# Designing a minibinder for an Alkanindiges superinfection exclusion protein

Target, a superinfection exclusion protein from Alkanindiges hydrocarboniclasticus (possibly one domain of it): MTGSKPDNNTAINNQAGNFKNPLRVWWIPQFPMDEPFYVAVNTVEEGRLIMDTLAKYDIFQFENRIKPDYSNAGGLEEFEDGEWHEWQNEEGDTIDDLLRAEAGV

Starting binder, 77 residues: NKEIEMKKKKLLKLYYKVLKKKPTEEQLEELYRLQEEIIELLTKEVKEDGSEENIAMLEYFKESVETAKKIVKRKMQ

Here is the predicted structure of the unmutated complex.
């Protein structure tokens, strides 16, 4: 199964039992895609930054006629118990919820 | 259109789940239903405003739906 293993960015996190579970951003810049775009991150804050940047770059591409439309989605996942799960904070917010609150949308 | 944007986001999140793992029958039914609902809303927009932009968006989305069906079919094989 592609995308089920941590990539090179999580190798540092695997060296000691004190590190948190691996994290990744998934991103679909346009419907449809054959494969999601994945970015391994070390922290939730890195995930937030990556997603914000991807969204801004998608808008930039659309506005400059590099892309035909603007329709994307993404999220942050955590690897736990052999599976990638949607990451949520202690209050149940997803990364998308946090990004929406910061953008005022 | 706020309803279209909301349904597109729901569609893309469900599509991600379908790409990630073999989908259930229920997931496929919801995916196709969402696609139909968005086509209906885009068609309504074209009827209300037949601009080149609205027509192109409807045609682009219809083509995207057909492409997505092919991708899903390959994943189920």
């Amino acid at each position: 199964m592609t995308g089920s293993k941590p990539d090179n960015n999580t190798a540092i996190n695997n060296q000691a039992g004190n590190f948190k579970n691996p994290l990744r951003v998934w991103w679909i810049p346009q419907f449809p895609m054959d494969e999601p775009f994945y970015v391994a991150v070390n922290t939730v804050e890195e995930g937030r930054l990556i997603m914000d940047t991807l969204a801004k770059y998608d808008i930039f591409q659309f506005e400059n006629r590099i892309k035909p439309d603007y329709s994307n989605a993404g999220g942050l996942e955590e690897f736990e118990d052999g599976e990638w799960h949607e990451w949520q904070n202690e209050e149940g917010d997803t990364i998308d919820d946090l990004l929406r609150a910061e953008a005022g949308v | 259109n706020k309803e279209i944007e909301m349904k597109k986001k729901k569609l893309l999140k469900l599509y991600y789940k379908v790409l990630k793992k073999k989908p259930t029958e229920e997931q496929l039914e919801e995916l196709y239903r969402l696609q139909e609902e968005i086509i209906e809303l885009l068609t309504k927009e074209v009827k209300e405003d037949g601009s080149e932009e609205n027509i192109a968006m409807l045609e682009y989305f219809k083509e995207s739906v057909e492409t997505a069906k092919k991708i899903v079919k390959r994943k189920m094989q």

The target site combines strands bearing W26, I28, Y38, A73 and E77 with two loops. One runs from Q30 to P36 and includes nonpolar F31 and P32 and acidic D34. The other, K67 to S71, includes acidic D69. The binder faces them with helix 1 (including positions 8 to 20) and helix 3 (including 56 to 75).

All structures and outcomes here are computed, not measured, and may be mistaken. Each variant is compared with the parent sequence, the best design so far, and its changes are kept only where stated. Changed residues belong to the binder, and the partners they touch to the target.

## Variant 1

Problem: L19 rests on target P36, while Y60 hydrogen-bonds to Q30 and touches P68 and D69. What does L19->I/Y60->V do?

Solution: The predicted effect is neutral. I19 still meets P36, but V60 has no stable partner. A new hydrogen bond from binder K75 to the target D34 backbone may compensate.

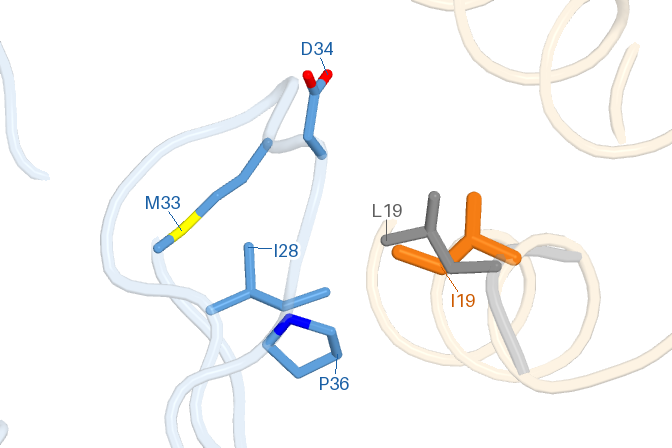
L19->I near target I28, M33, D34 and P36, with the old side chain gray, the new one orange and target residues blue. Throughout, dashed lines are the polar contacts of just the one model drawn; the description keeps to bonds found in a majority of the models.

## Variant 2

Problem: L19 touches target P36, and S64 touches F31. How does L19->D/S64->T fare?

Solution: It greatly underperforms in silico. T64 adds P32, but D19 only grazes P36, and binder Y15 loses P32 and M33. A carboxylate probably suits the nonpolar proline ring poorly.

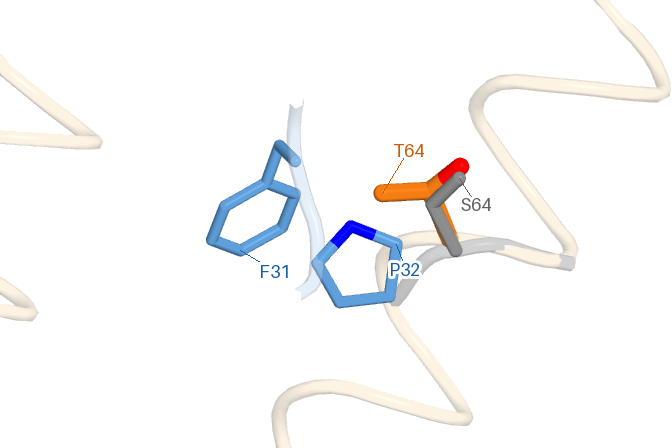
S64->T beside target F31 and P32.

## Variant 3

Problem: K9 hydrogen-bonds to the target N72 backbone and touches A73, M57 meets D69, and A68 meets F31 and P32. What follows from K9->L/M57->R/A68->M?

Solution: The modelled interaction gets stronger, and this becomes the parent sequence. L9 keeps A73, M68 keeps P32, and R57 forms a salt bridge with D69. Pairing opposite charges plausibly helps, though no change is tested alone.

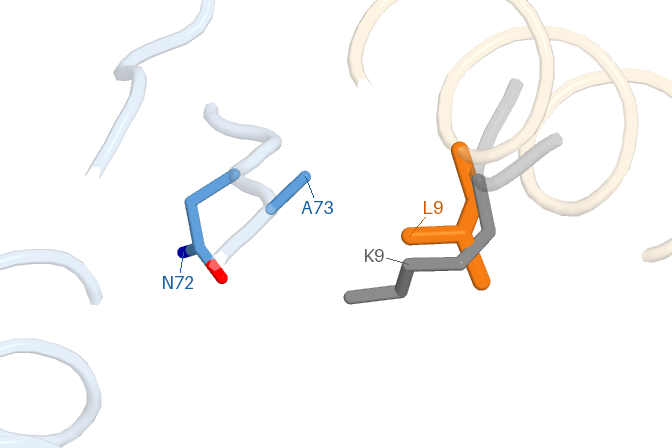
K9->L beside target N72 and A73.

## Variant 4

Problem: A56 grazes target P68, R57 pairs with D69, and T67 lies against F31 and P32. How does A56->S/R57->Y/T67->F compare?

Solution: It is inferior by the score. S56 has no lasting contact, Y57 hydrogen-bonds to D69, and F67 spans P32 to D34. Giving up the salt bridge may cost more than the rings supply.

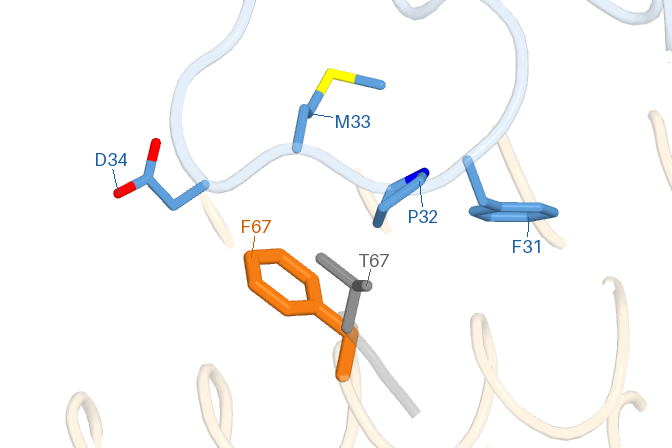
T67->F with target F31 through D34.

## Variant 5

Problem: Y16 sits among target W26, I28, P36 and Y38 and hydrogen-bonds to E77. L19 touches P36, and loop residue K21 has no regular partner. What does Y16->I/L19->M/K21->V do?

Solution: The predicted effect is strongly negative. The binder cannot be placed reliably, so its new contacts are unknown. Losing tyrosine's broad ring and hydroxyl is a plausible cause.

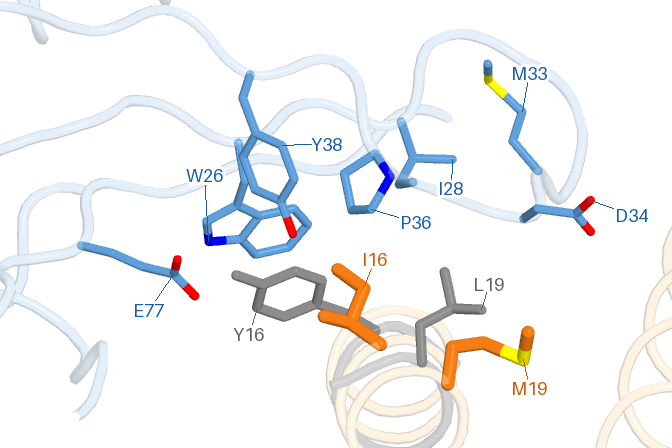
Y16->I/L19->M with target W26, I28, P36, Y38 and E77.

## Variant 6

Problem: L12 touches target Q30 and S71 to A73; Y60 touches Q30, F31, P68 and D69; I71 covers P32 to D34. What about L12->F/Y60->L/I71->D?

Solution: The modelled interaction gets much weaker. F12 trades Q30 for F31, L60 keeps only P68, and D71 disengages. Thinner packing along helix 3 probably contributes.

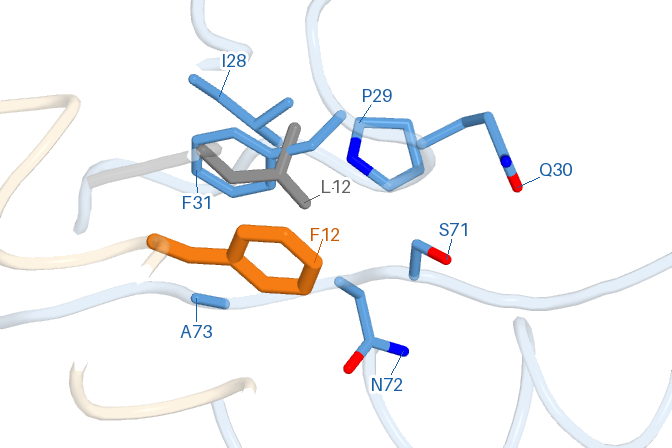
L12->F among target Q30, F31 and S71 through A73.

## Variant 7

Problem: K13 forms a salt bridge with target D96, and Y60 spans both loops. What is the effect of K13->W/Y60->L?

Solution: This variant is far inferior by the score. W13 lies on W26 and A73, L60 loses D69, and binder Y16 loses I28 and Y38. The bulky tryptophan may unsettle its neighbor as well as removing a charge pair.

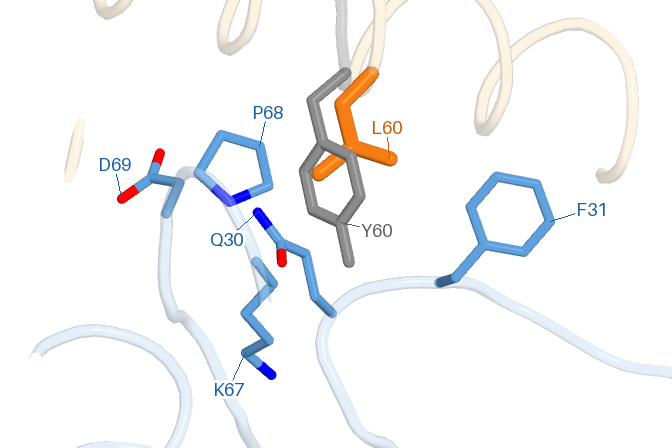
Y60->L with target Q30, F31, P68 and D69.

## Variant 8

Problem: L12 lies between target Q30 and S71 to A73, R57 pairs with D69, and S64 touches F31. How does L12->F/R57->M/S64->V perform?

Solution: It underperforms in silico. F12 turns to I28 and Q30 through P32, M57 touches D69 without a salt bridge, and V64 adds P32. The lost charge pair or the departure from S71 to A73 could be responsible.

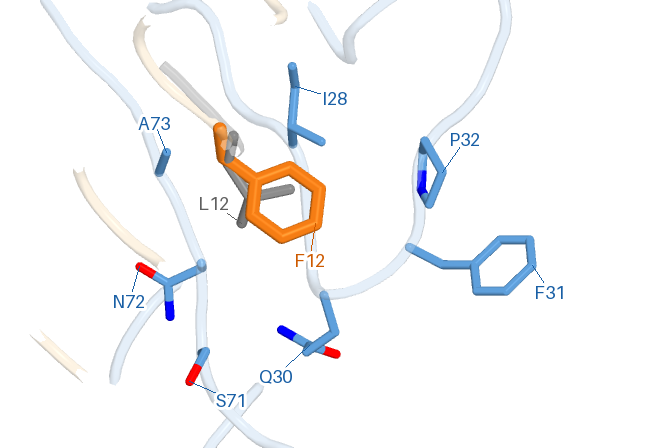
L12->F with target I28, Q30 through P32 and S71 through A73.

## Variant 9

Problem: L9 touches target A73, L12 touches Q30 and S71 to A73, and R74 pairs with D34. What comes of L9->K/L12->M/R74->I?

Solution: A large negative effect is predicted. K9 hydrogen-bonds to N72, M12 meets I28, F31 and A73, and I74 loses contact. The new bonds apparently cannot offset the missing salt bridge and rearranged packing.

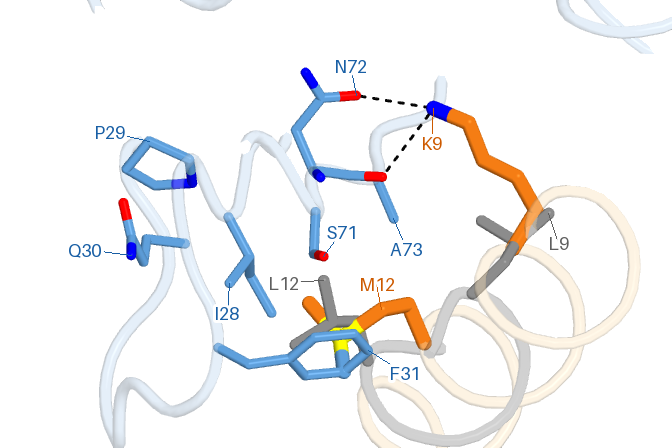
L9->K/L12->M near target I28, F31, N72 and A73.

## Variant 10

Problem: K8 pairs with target D69 and touches S71. K20 pairs with E77 and bonds to the W84 backbone, near like-charged R24. E63 touches F31. How does K8->N/K20->F/E63->R fare?

Solution: It underperforms by a wide margin in silico. The binder shifts: F20 meets I28 and D34 to P36, N8 skims S71, and R63 is unengaged. The two lysine salt bridges may help position helix 1.

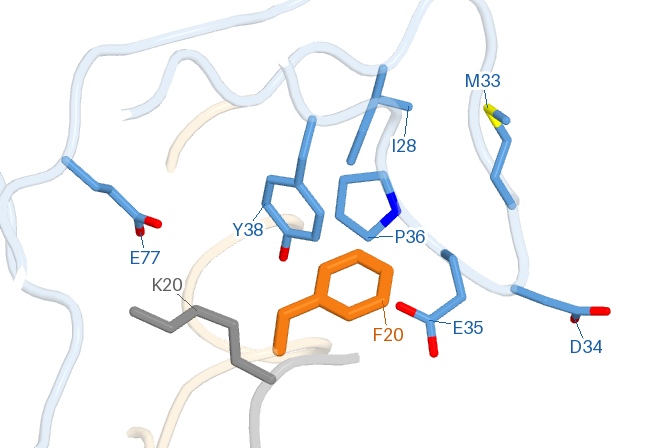
K20->F with target I28, D34, E35, P36 and E77.

## Variant 11

Problem: A56 brushes target P68, and M68 rests on P32. What does A56->G/M68->I do?

Solution: The modelled interaction weakens sharply. G56 has no stable contact, I68 moves to F31, and binder Y15 loses I28 and P32. Glycine may loosen the helix, while branched isoleucine may disturb nearby packing.

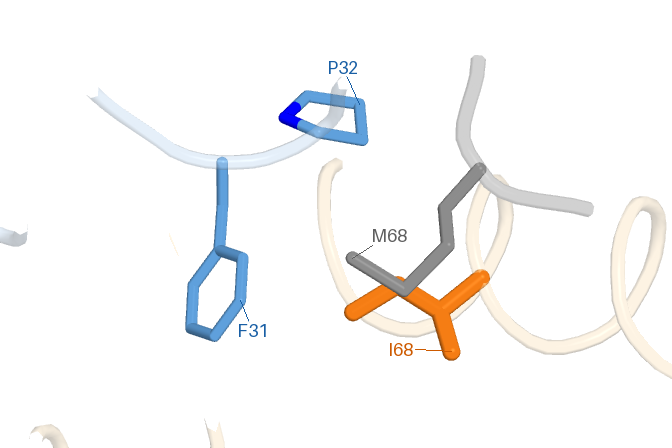
M68->I beside target F31 and P32.

## Variant 12

Problem: E63 touches target F31, and T67 touches F31 and P32. How does E63->A/T67->A compare?

Solution: It is superior by the score and becomes the parent sequence. A67 keeps both partners, while A63 only brushes F31. The contacts do not explain the gain; alanine's preference for helices might.

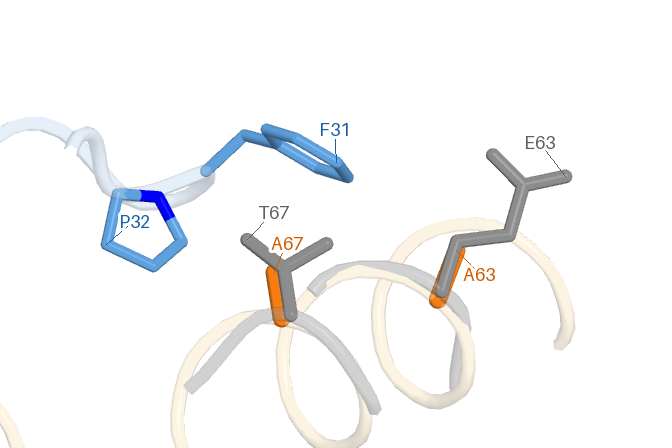
E63->A/T67->A beside target F31 and P32.

## Variant 13

Problem: Y60 now covers target Q30, F31 and K67 to D69, and M68 meets P32. What follows from Y60->K/M68->R?

Solution: The predicted effect is heavily negative. K60 retains just F31 and P68, R68 stays on P32, and binder Y15 loses I28 and P32. Charged groups probably fit these nonpolar partners poorly.

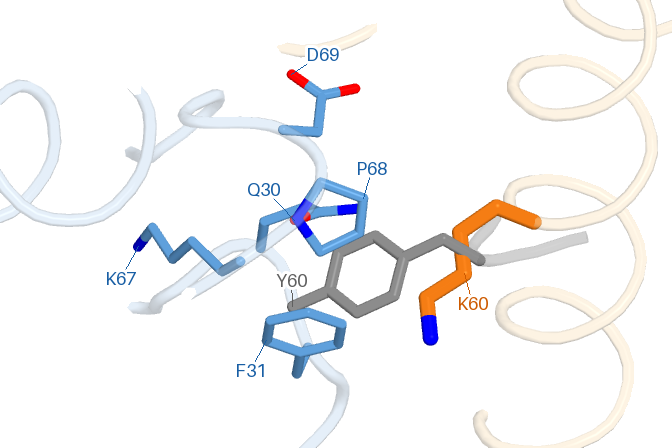
Y60->K with target Q30, F31 and K67 through D69.

## Variant 14

Problem: K8 pairs with target D69 and touches S71, while S64 meets F31. What about K8->G/S64->G?

Solution: The modelled interaction becomes far weaker. Both glycines hardly reach the target, and binder Y60 loses D69. A missing salt bridge and more flexible helices are likely costs.

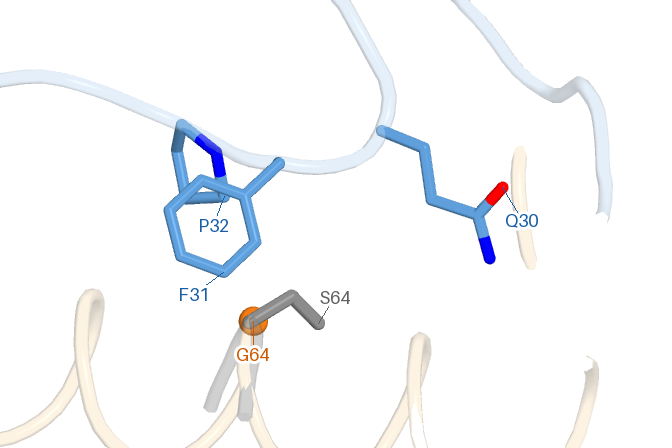
S64->G near target Q30, F31 and P32.

## Variant 15

Problem: K8 pairs with target D69, Y60 spans both loops, and I71 covers P32 to D34. How does K8->Q/Y60->N/I71->T perform?

Solution: By the score, it is greatly inferior. Q8 grazes S71, N60 disengages, and T71 hydrogen-bonds to D34. That bond seems a poor exchange for the charge pair and nonpolar packing.

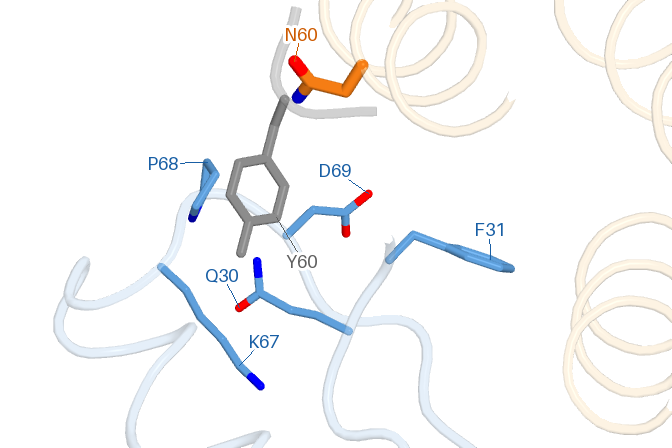
Y60->N with target Q30, F31, P68 and D69.

## Variant 16

Problem: L12 touches target Q30 and S71 to A73, and M68 touches P32. What does L12->F/M68->L do?

Solution: In silico, it underperforms severely. L68 keeps P32, but F12 meets only I28 and Q30, and helix 3 loses some packing on both loops. The ring may be too bulky for leucine's space, although L68 could also matter.

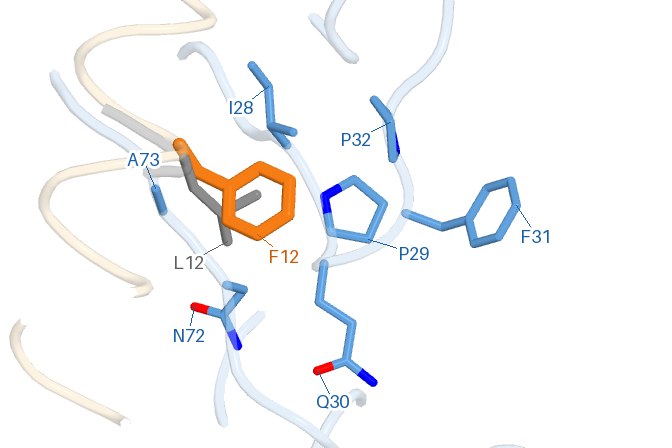
L12->F with target I28, Q30, N72 and A73.

## Variant 17

Problem: L12 touches target Q30 and S71 to A73. Y16 meets W26, I28 and P36 and hydrogen-bonds to Y38 and E77. A67 meets F31 and P32. What comes of L12->A/Y16->L/A67->V?

Solution: The modelled interaction gets much weaker. A12 touches only W26, L16 keeps W26 and P36, and V67 retains its partners. Reduced helix 1 packing and the missing hydroxyl are the likely reasons.

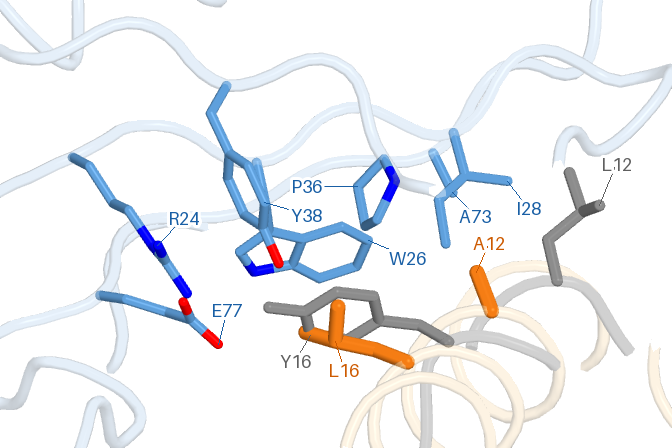
L12->A/Y16->L with target W26, P36, Y38, A73 and E77.

## Variant 18

Problem: L19 rests on target P36, and R74 pairs with D34. How does L19->E/R74->H fare?

Solution: The predicted effect is large and negative. E19 still touches P36, but H74 has no firm partner. Adding negative charge near an acidic loop while removing a salt bridge is probably unfavorable.

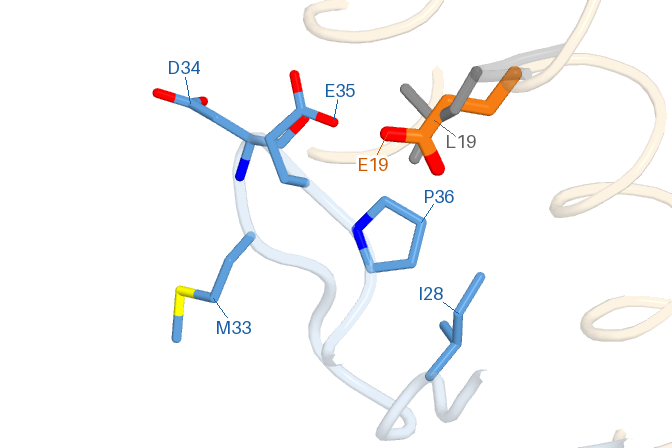
L19->E near target D34, E35 and P36.

## Variant 19

Problem: Y16 nestles against target W26, I28 and P36, bonding to Y38 and E77, while I71 covers P32 to D34. What does Y16->L/I71->R do?

Solution: It is far inferior by the score. No dependable placement emerges, so contacts cannot explain the result, though it fits the other variants that replace Y16.

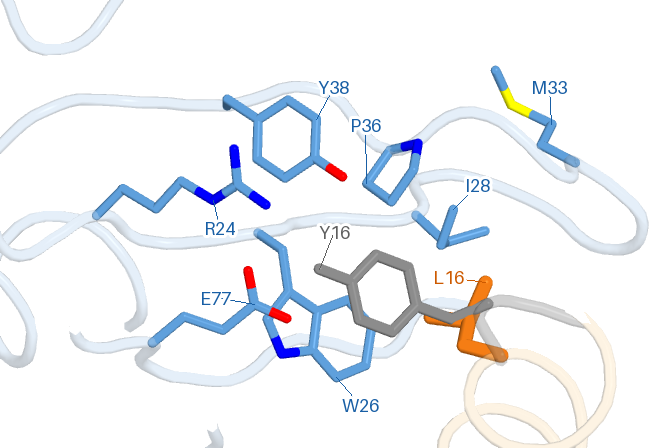
Y16->L with target W26, I28, P36, Y38 and E77.

## The resulting design

Variant 12 is the best overall. It carries K9->L/M57->R/E63->A/T67->A/A68->M and far outperforms the start in silico.

Final sequence: NKEIEMKKLKLLKLYYKVLKKKPTEEQLEELYRLQEEIIELLTKEVKEDGSEENIARLEYFKASVEAMKKIVKRKMQ

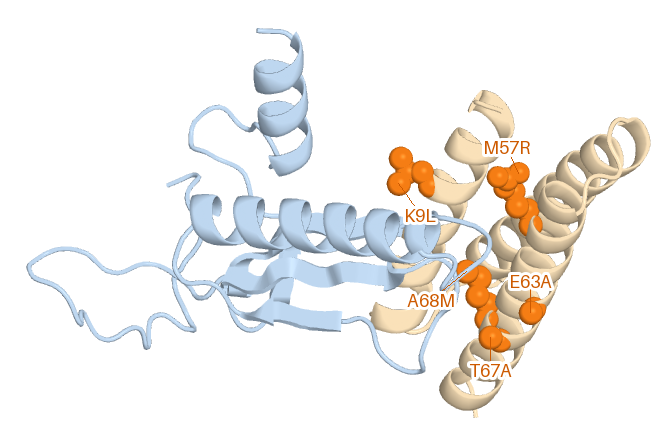
The whole final complex, with the target pale blue, the binder pale orange and side chains that differ from the start as orange spheres.

## What this target wants

Every variant combines changes, so preferences at single positions are inferences. On binder helix 1, the predictions favor tyrosine at 16, packing near target W26 and hydrogen-bonding to Y38 and E77. They also favor leucine at 12, an aliphatic side chain at 19 against target P36, and lysines at 8, 13 and 20 facing target D69, D96 and E77.

On helix 3, they favor small residues at 63, 64 and 67 beside target F31, nonpolar M68 and I71 over target P32, and arginines at 57 and 74 near target D69 and D34. Binder Y60 spans both loops and appears worth keeping, although valine is tolerated there alongside I19 in the starting design.

The predictions disfavor variants with acids at 19 or 71, phenylalanine at 12, glycine in the contact helices, or replacements for Y16 or the salt-bridging lysines and arginines.